# Reshaping a minibinder against an alkaline metalloendoprotease

Target sequence, from a gammaproteobacterial alkaline metalloendoprotease: MFVFGASSDSNRAGQDTIRDFVSGQDKIDVSAISTLSALQFVNAFSGHAGEAILNYNQSSNLGSLAIDFTGQGAGEFLVGTVGQAFAADIIV

Starting minibinder, 91 residues: SSEAEAVQLLIEFIIDGLAPYLDDKDLQALFQIDDPKEQKKLAFKLIKKAVKKAKKKGDVKKEAAKFAAGIDKLPPEFAKELKKELKKAAS

Backbone model:
């Protein structure tokens, strides 16, 4: 379980990459930051609050999770993973 | 491969230290490239872009220790060039 506090603490300014992420066993918990009931996973931010982008590159085994909590059209929250994370691994 | 390992180090530096200075589209593009040589090239280009933006915001001096620590983890050929860029940006 990887728990994140305030978005300013994990806001793009140096959130460490989660190593050895195992989907189904490990979770990314952003419920302390979020006032949202659910995320909408998208390919590009459109300015709606609650949009999230999951990326994974199989060649490097690196992924990322970006979340736009406030609808600014940008990923205010960004965390990297070594290993693939899926939508079900994220607790809002 | 050693190329993929170098790319991993560059991308980790980007995510851990430079994300505030890059657009979401820039970050997403890194994950869509399958060729490690092309990933490395884009990653380094984005690191240079981020350093220039940090200079424009006046952040290089206050972030200097964090940037230096991240650079020391990079492959030597990239670390040398970035140290030069940071010295220029801090002046």
């Amino acid at each position: 379980m990887f728990v994140f506090g305030a978005s300013s603490d994990s806001n793009r300014a140096g959130q460490d990459t989660i190593r050895d992420f195992v989907s189904g066993q490990d979770k990314i918990d952003v419920s302390a930051i979020s006032t949202l009931s659910a995320l909408q996973f998208v390919n590009a931010f459109s300015g709606h609050a609650g949009e999230a982008i999951l990326n994974y590159n199989q060649s490097s085994n690196l992924g990322s999770l970006a979340i736009d909590f406030t609808g600014q059209g940008a990923g205010e929250f960004l965390v990297g993973t070594v290993g693939q994370a899926f939508a079900a691994d994220i607790i809002v | 491969s050693s190329e993929a390992e170098a790319v991993q180090l560059l991308i980790e530096f980007i995510i851990d230290g430079l994300a505030p200075y890059l657009d979401d589209k820039d970050l997403q593009a890194l994950f869509q490239i399958d060729d490690p040589k092309e990933q490395k090239k884009l990653a380094f280009k984005l690191i240079k872009k981020a350093v220039k933006k940090a200079k424009k915001k006046g952040d290089v001096k206050k972030e200097a220790a964090k940037f230096a620590a991240g650079i020391d983890k990079l492959p030597p050929e990239f670390a040398k060039e970035l140290k030069k860029e940071l010295k220029k940006a801090a002046s």

The site spans a set of target strands, carrying T17, N55, L62 and L78, and nearby loops, carrying R12, R19, F45 and S59. The binder meets it mainly through its first two helices and the loops that follow them. All structures and changes in binding here are computed, not measured. Each round makes substitutions in the baseline, the best design so far.

## Helices 1 and 2 and their connecting loop

Round 1. With I15L and D24P, interaction with the target is predicted to be strongly disfavoured. In the baseline, binder I15 rests on target L78, while binder D24 forms a salt bridge with target R12, touches F45 and A74, and hydrogen-bonds to the G75 backbone. The variant cannot be placed reliably. Proline removes the charge and may distort helix 2, but either substitution could be responsible.

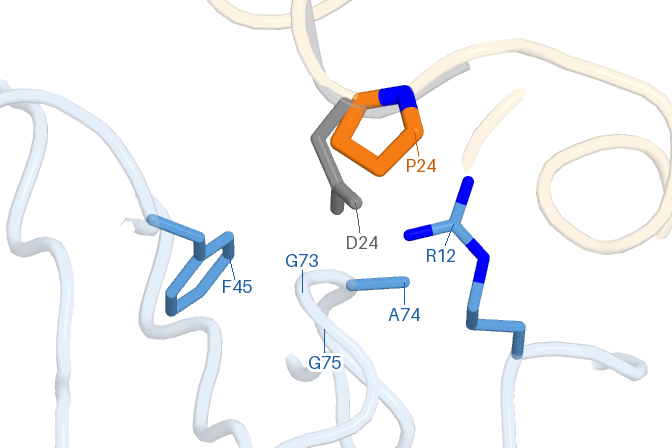
D24P laid onto the baseline's pose near target R12, F45, A74 and G75, with the old side chain gray, the new one orange and target residues blue. In every panel, a dashed line is a polar contact in that particular model; the discussion ignores those that don't recur across predictions.

Round 2. The binder carrying D16N and Q28N outperforms the baseline in predicted binding and replaces it. Binder D16 sat close to the target's own D16; asparagine removes that like-charge pairing and keeps both hydrogen bonds to target T17. In helix 2, the shorter N28 trades a hydrogen bond to the target N43 backbone for one to N55, plus contact with I53. Binder L27 also reaches target L78. Both substitutions plausibly help.

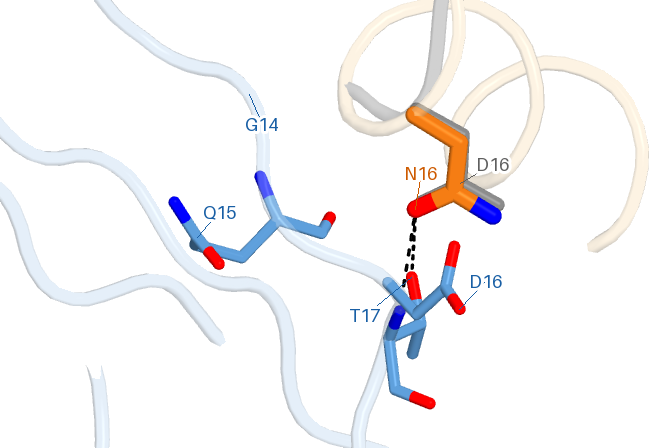
Binder D16N beside target G14, Q15, D16 and T17.

Round 3. The verdict on D23P is poorer predicted binding, so the baseline stands. This loop position only grazes target R12, before and after, so contacts do not explain the loss. Proline may constrain the backbone between binder L22 and D24, which both engage that arginine.

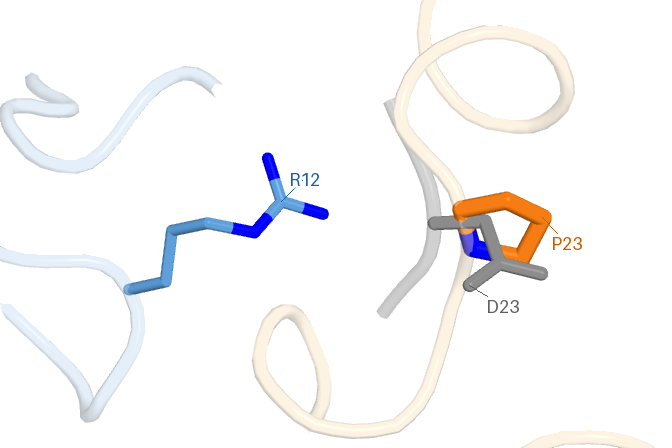
D23P near target R12.

Round 4. The pair L27K and N28P ranks far below the baseline in predicted binding. Binder L27 lay against target L78, and binder N28 met target I53 and N55; the variant has no dependable pose. A charge beside a leucine and a proline within a helix are both plausible causes.

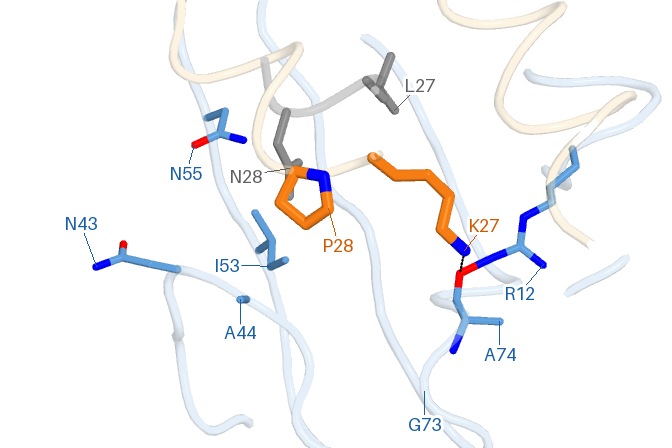
N28P and L27K with target R12, N43, I53 and N55.

Round 5. Combining I15L and F31V gives a large predicted loss of affinity. Binder I15 now covers target L78, V79 and G80, while binder F31 spreads over target N55, L62, G63 and S64. No convincing complex emerges for the variant. Valine probably cannot span the surface that the ring covers, though I15L may share the blame.

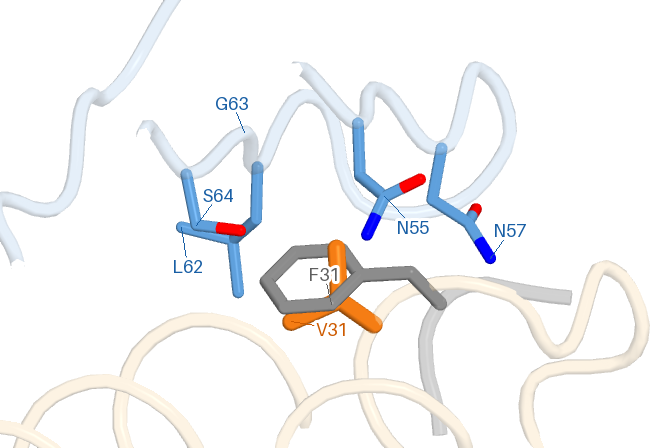
F31V against target N55, N57, L62, G63 and S64.

## Around the target's S59–S60 loop

Round 6. When L27I and P36L enter the baseline, predicted binding improves, and both are kept. Position 27 loosens its contact with target L78, with isoleucine only brushing that residue and R12. In helix 3, P36 had no stable contact, whereas L36 lies against target S59 and S60. Binder Q39 also gains a hydrogen bond to target S60, and binder F31 adds packing against target N57. The enlarged interface suggests that P36L helps, although it is not tested alone.

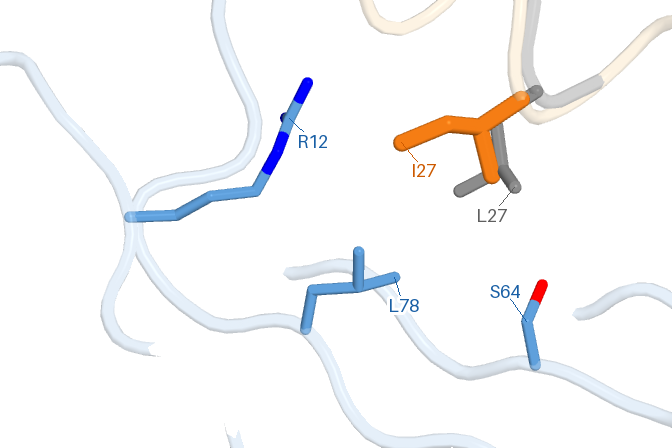
L27I near target R12, S64 and L78.

Round 7. With A4K, interaction is predicted to be favoured, and the lysine joins the baseline. Alanine, near the start of helix 1, made no lasting contact; lysine reaches target S60, and binder P20 picks up target Q15. Since no salt bridge appears, the benefit may come from the length of the side chain more than its charge.

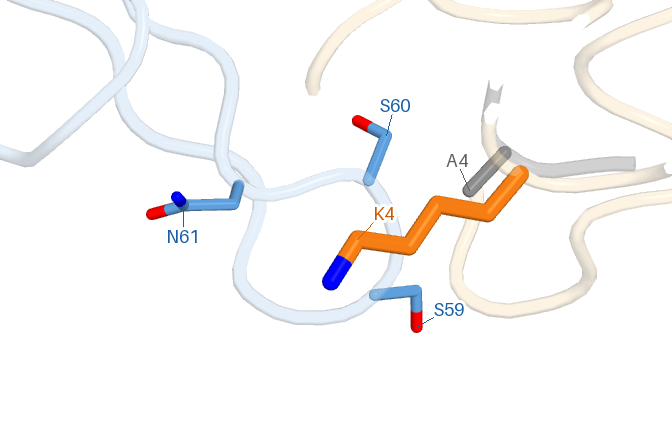
A4K beside target S59, S60 and N61.

## The target's strand surface

Round 8. The binder carrying N16Y and F31H falls far short of the baseline in predicted binding. Tyrosine loses the asparagine's hydrogen bonds to target T17 and merely skims G14, Q15 and D16. Histidine keeps contact with target N55 and G63 and the backbone hydrogen bond to N57, but no longer packs against N57, L62 or S64. Binder I15 and P20 also lose target G80 and Q15, respectively. Two contact patches erode together, so neither explains the result alone.

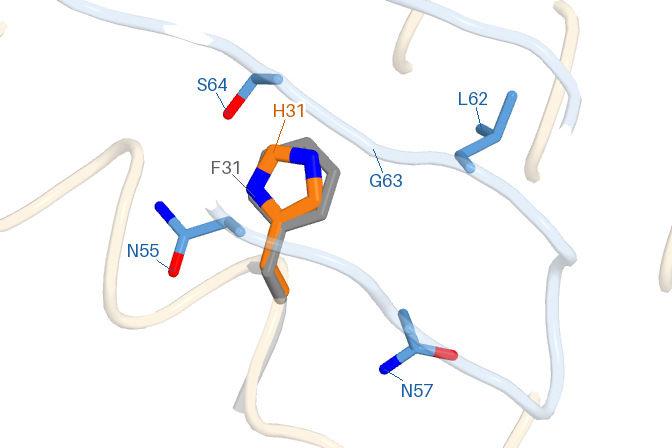
F31H with target N55, N57, L62, G63 and S64.

## Binder positions off the contact surface

Round 9. The verdict on K40A with A68K is improved predicted binding, and both carry forward. These positions, in helices 3 and 4, make no sustained target contact before or after. Binder A19 gains contact with target Q15, but that does not clearly account for the result. An indirect effect on the binder's shape is possible.

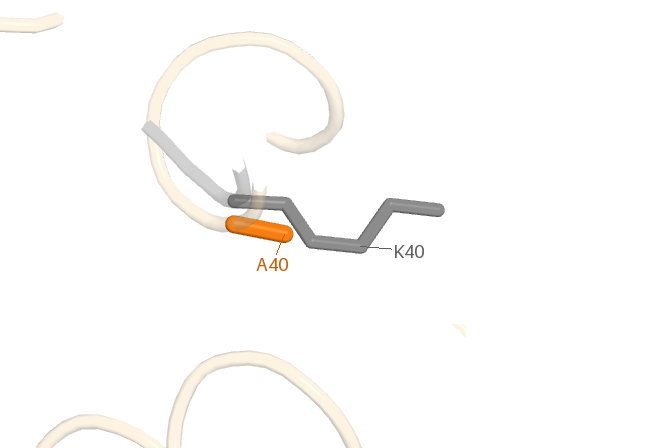
K40A, with no target residue close enough to draw.

Round 10. The pair G17D and E63N stands about level with the baseline in predicted binding and is not adopted. Neither position, in helix 1 or helix 4, engages the target with its old or new residue, which fits the lack of effect.

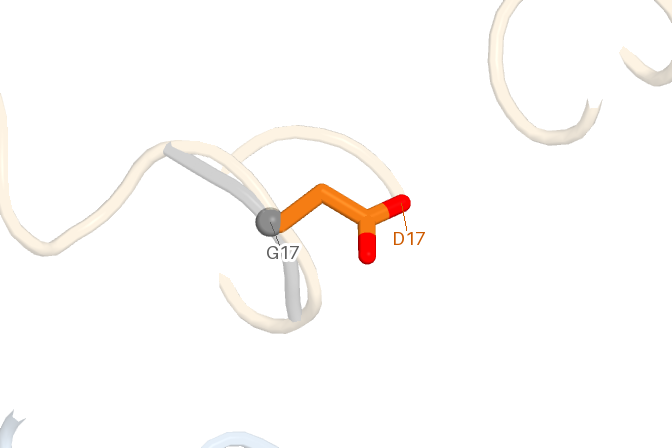
G17D, with no target residue within drawing range.

## Helix 1 and the target's arginines

Round 11. Combining E12R and L22G gives a predicted loss of affinity. Binder E12 formed a salt bridge with target R19; arginine still touches target T17 but sets one positive charge beside another. G22 keeps the hydrogen bond to target R12, which needs only the binder's backbone. Binder A19 and P20 both slip off target Q15. Charge reversal is a likely cause, though glycine may also loosen the loop.

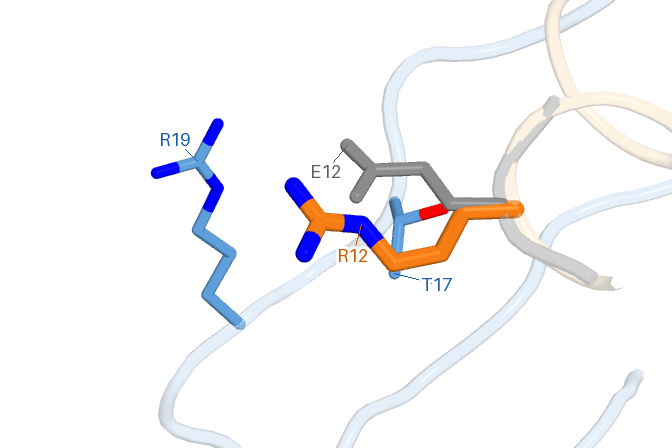
E12R facing target T17 and R19.

Round 12. When G17D enters the baseline alone, predicted binding is essentially unchanged, and glycine stays. The position remains clear of the target. Binder A19 loses target Q15 without evident cost, suggesting that this contact matters little.

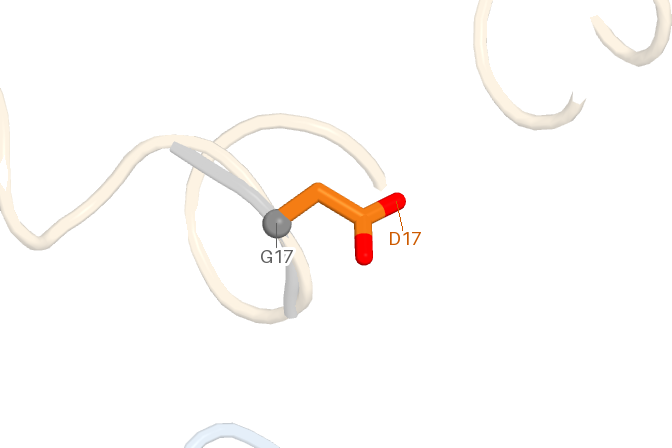
G17D, with no target residue near enough to show.

Round 13. With E12G and D24L, interaction is predicted to be disfavoured. Glycine gives up the salt bridge to target R19 and scarcely reaches T17. Leucine lies against target F45 and A66 but forfeits the R12 salt bridge and the G75 hydrogen bond. Binder V7 gains target S60, while binder A19 and P20 lose target Q15. The new packing apparently cannot make up for the lost polar contacts.

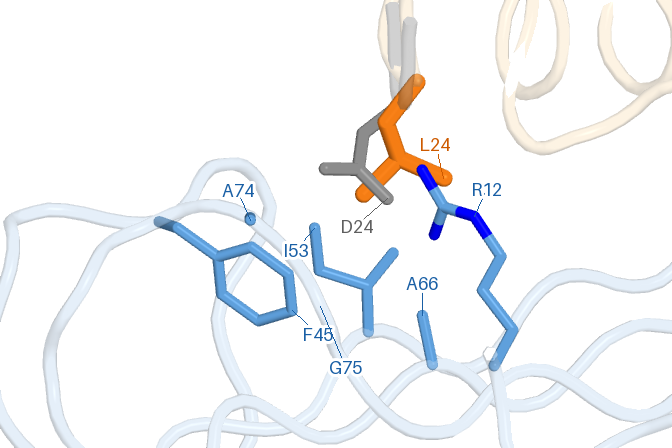
D24L among target R12, F45, A66, A74 and G75.

## The patches around target G63 and L78

Round 14. The binder carrying F31K performs far worse than the baseline in predicted binding. Phenylalanine covered target N55, N57, L62, G63 and S64; with lysine, no trustworthy pose is found. This lone substitution ties the loss to position 31. Glycine has no side chain, so target G63 probably leaves a shallow hollow that suits a flat, nonpolar ring better than a flexible, charged chain.

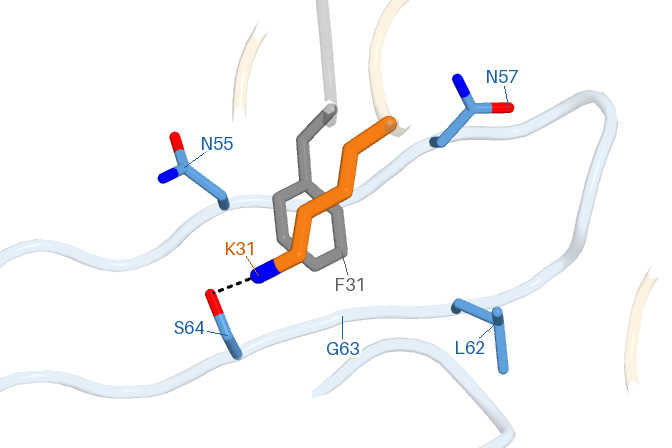
F31K with target N55, N57, L62, G63 and S64.

Round 15. The verdict on N28Q with F31H is much poorer predicted binding. Glutamine still touches target I53 but lacks the asparagine's hydrogen bond to N55. Histidine again sheds packing against target N57, L62 and S64, though it now hydrogen-bonds to S64. Binder I15 loses target V79, and contacts shift around binder residues 16 to 20. Both histidine variants fare badly, suggesting that a smaller, polar ring is insufficient, although each carries a second substitution.

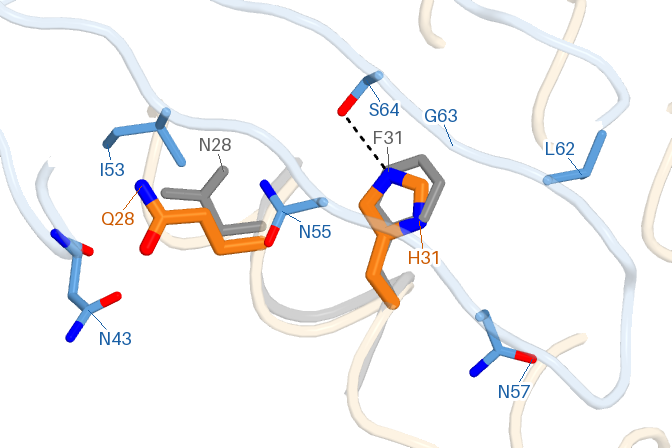
F31H and N28Q near target I53, N55, L62, G63 and S64.

Round 16. The pair L22H and F31M ranks below the baseline in predicted binding. H22 keeps the backbone hydrogen bond to target R12 and adds another. Methionine retains target N55, L62 and G63 and gains Y56, but stops packing against N57 and S64. Binder N16 also switches its hydrogen bonds from target T17 to Q15 and D16. The loss is milder than with the other replacements of F31, perhaps because methionine is large and nonpolar.

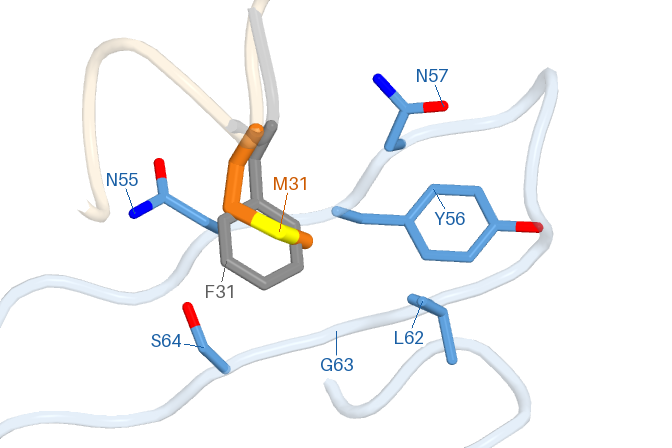
F31M beside target N55, Y56, N57, L62, G63 and S64.

Round 17. Combining I15L and I27F gives a large predicted loss of affinity. L15 keeps target L78 and G80 but misses V79. F27 presses against target S64 and L78, where isoleucine made only glancing contact with L78 and R12. Binder N16 stops packing against target D16, and binder A19 and P20 leave target Q15. The changed shapes may displace helix 1. Every variant with I15L fares badly, but none isolates it.

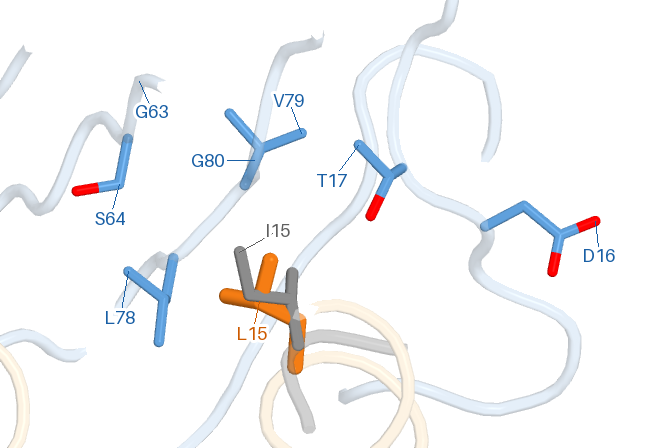
I15L with target T17, L78, V79 and G80.

Round 18. When F31A and Q39I enter the baseline, predicted binding is greatly weakened. Alanine removes the ring that covered the target G63 patch, and isoleucine cannot reproduce the hydrogen bond from binder Q39 to target S60. The variant's position on the target is uncertain. Loss of the ring fits the other results at position 31, though Q39I may contribute.

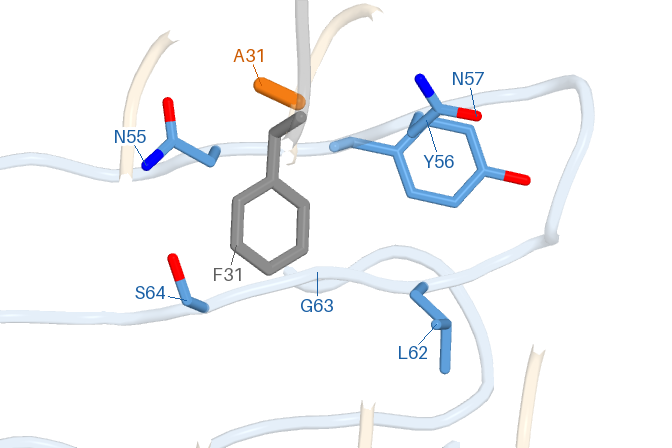
F31A laid onto the baseline's pose, near target N55, N57, L62, G63 and S64.

## What the target wants

The best design is the baseline from round 9, carrying A4K, D16N, L27I, Q28N, P36L, K40A and A68K. Its modelled interface is confident, and its predicted binding is far better than the starting design's.

Final sequence: SSEKEAVQLLIEFIINGLAPYLDDKDINALFQIDDLKEQAKLAFKLIKKAVKKAKKKGDVKKEAAKFKAGIDKLPPEFAKELKKELKKAAS

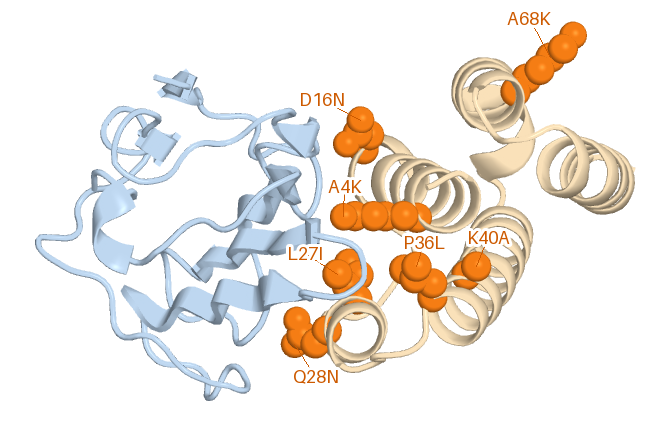
The final complex, with the target pale blue, the binder pale orange and side chains that differ from the start as orange spheres.

The predictions favour a large, nonpolar ring at binder position 31, covering target G63 and its neighbours. They also favour keeping isoleucine at 15, against target L78 to G80, and acids at 12 and 24, paired with target R19 and R12. Short, neutral amides appear to suit 16 and 28, where they hydrogen-bond to target T17 and N55. Apart from F31, these preferences rest on paired substitutions.

At the edge of the site, the predictions favour reaching target S60 with lysine at binder position 4, and probably with leucine at 36 and glutamine at 39. Binder Q8 and I11 rest on target L62, and the backbones of binder residues 22, 33 and 34 hydrogen-bond to target R12, N57 and S59.

The predictions argue against small, polar or charged residues at binder position 31 and against proline at 23. More tentatively, they discourage proline at 24 or 28, lysine or phenylalanine at 27, and like charges facing target D16 or R19.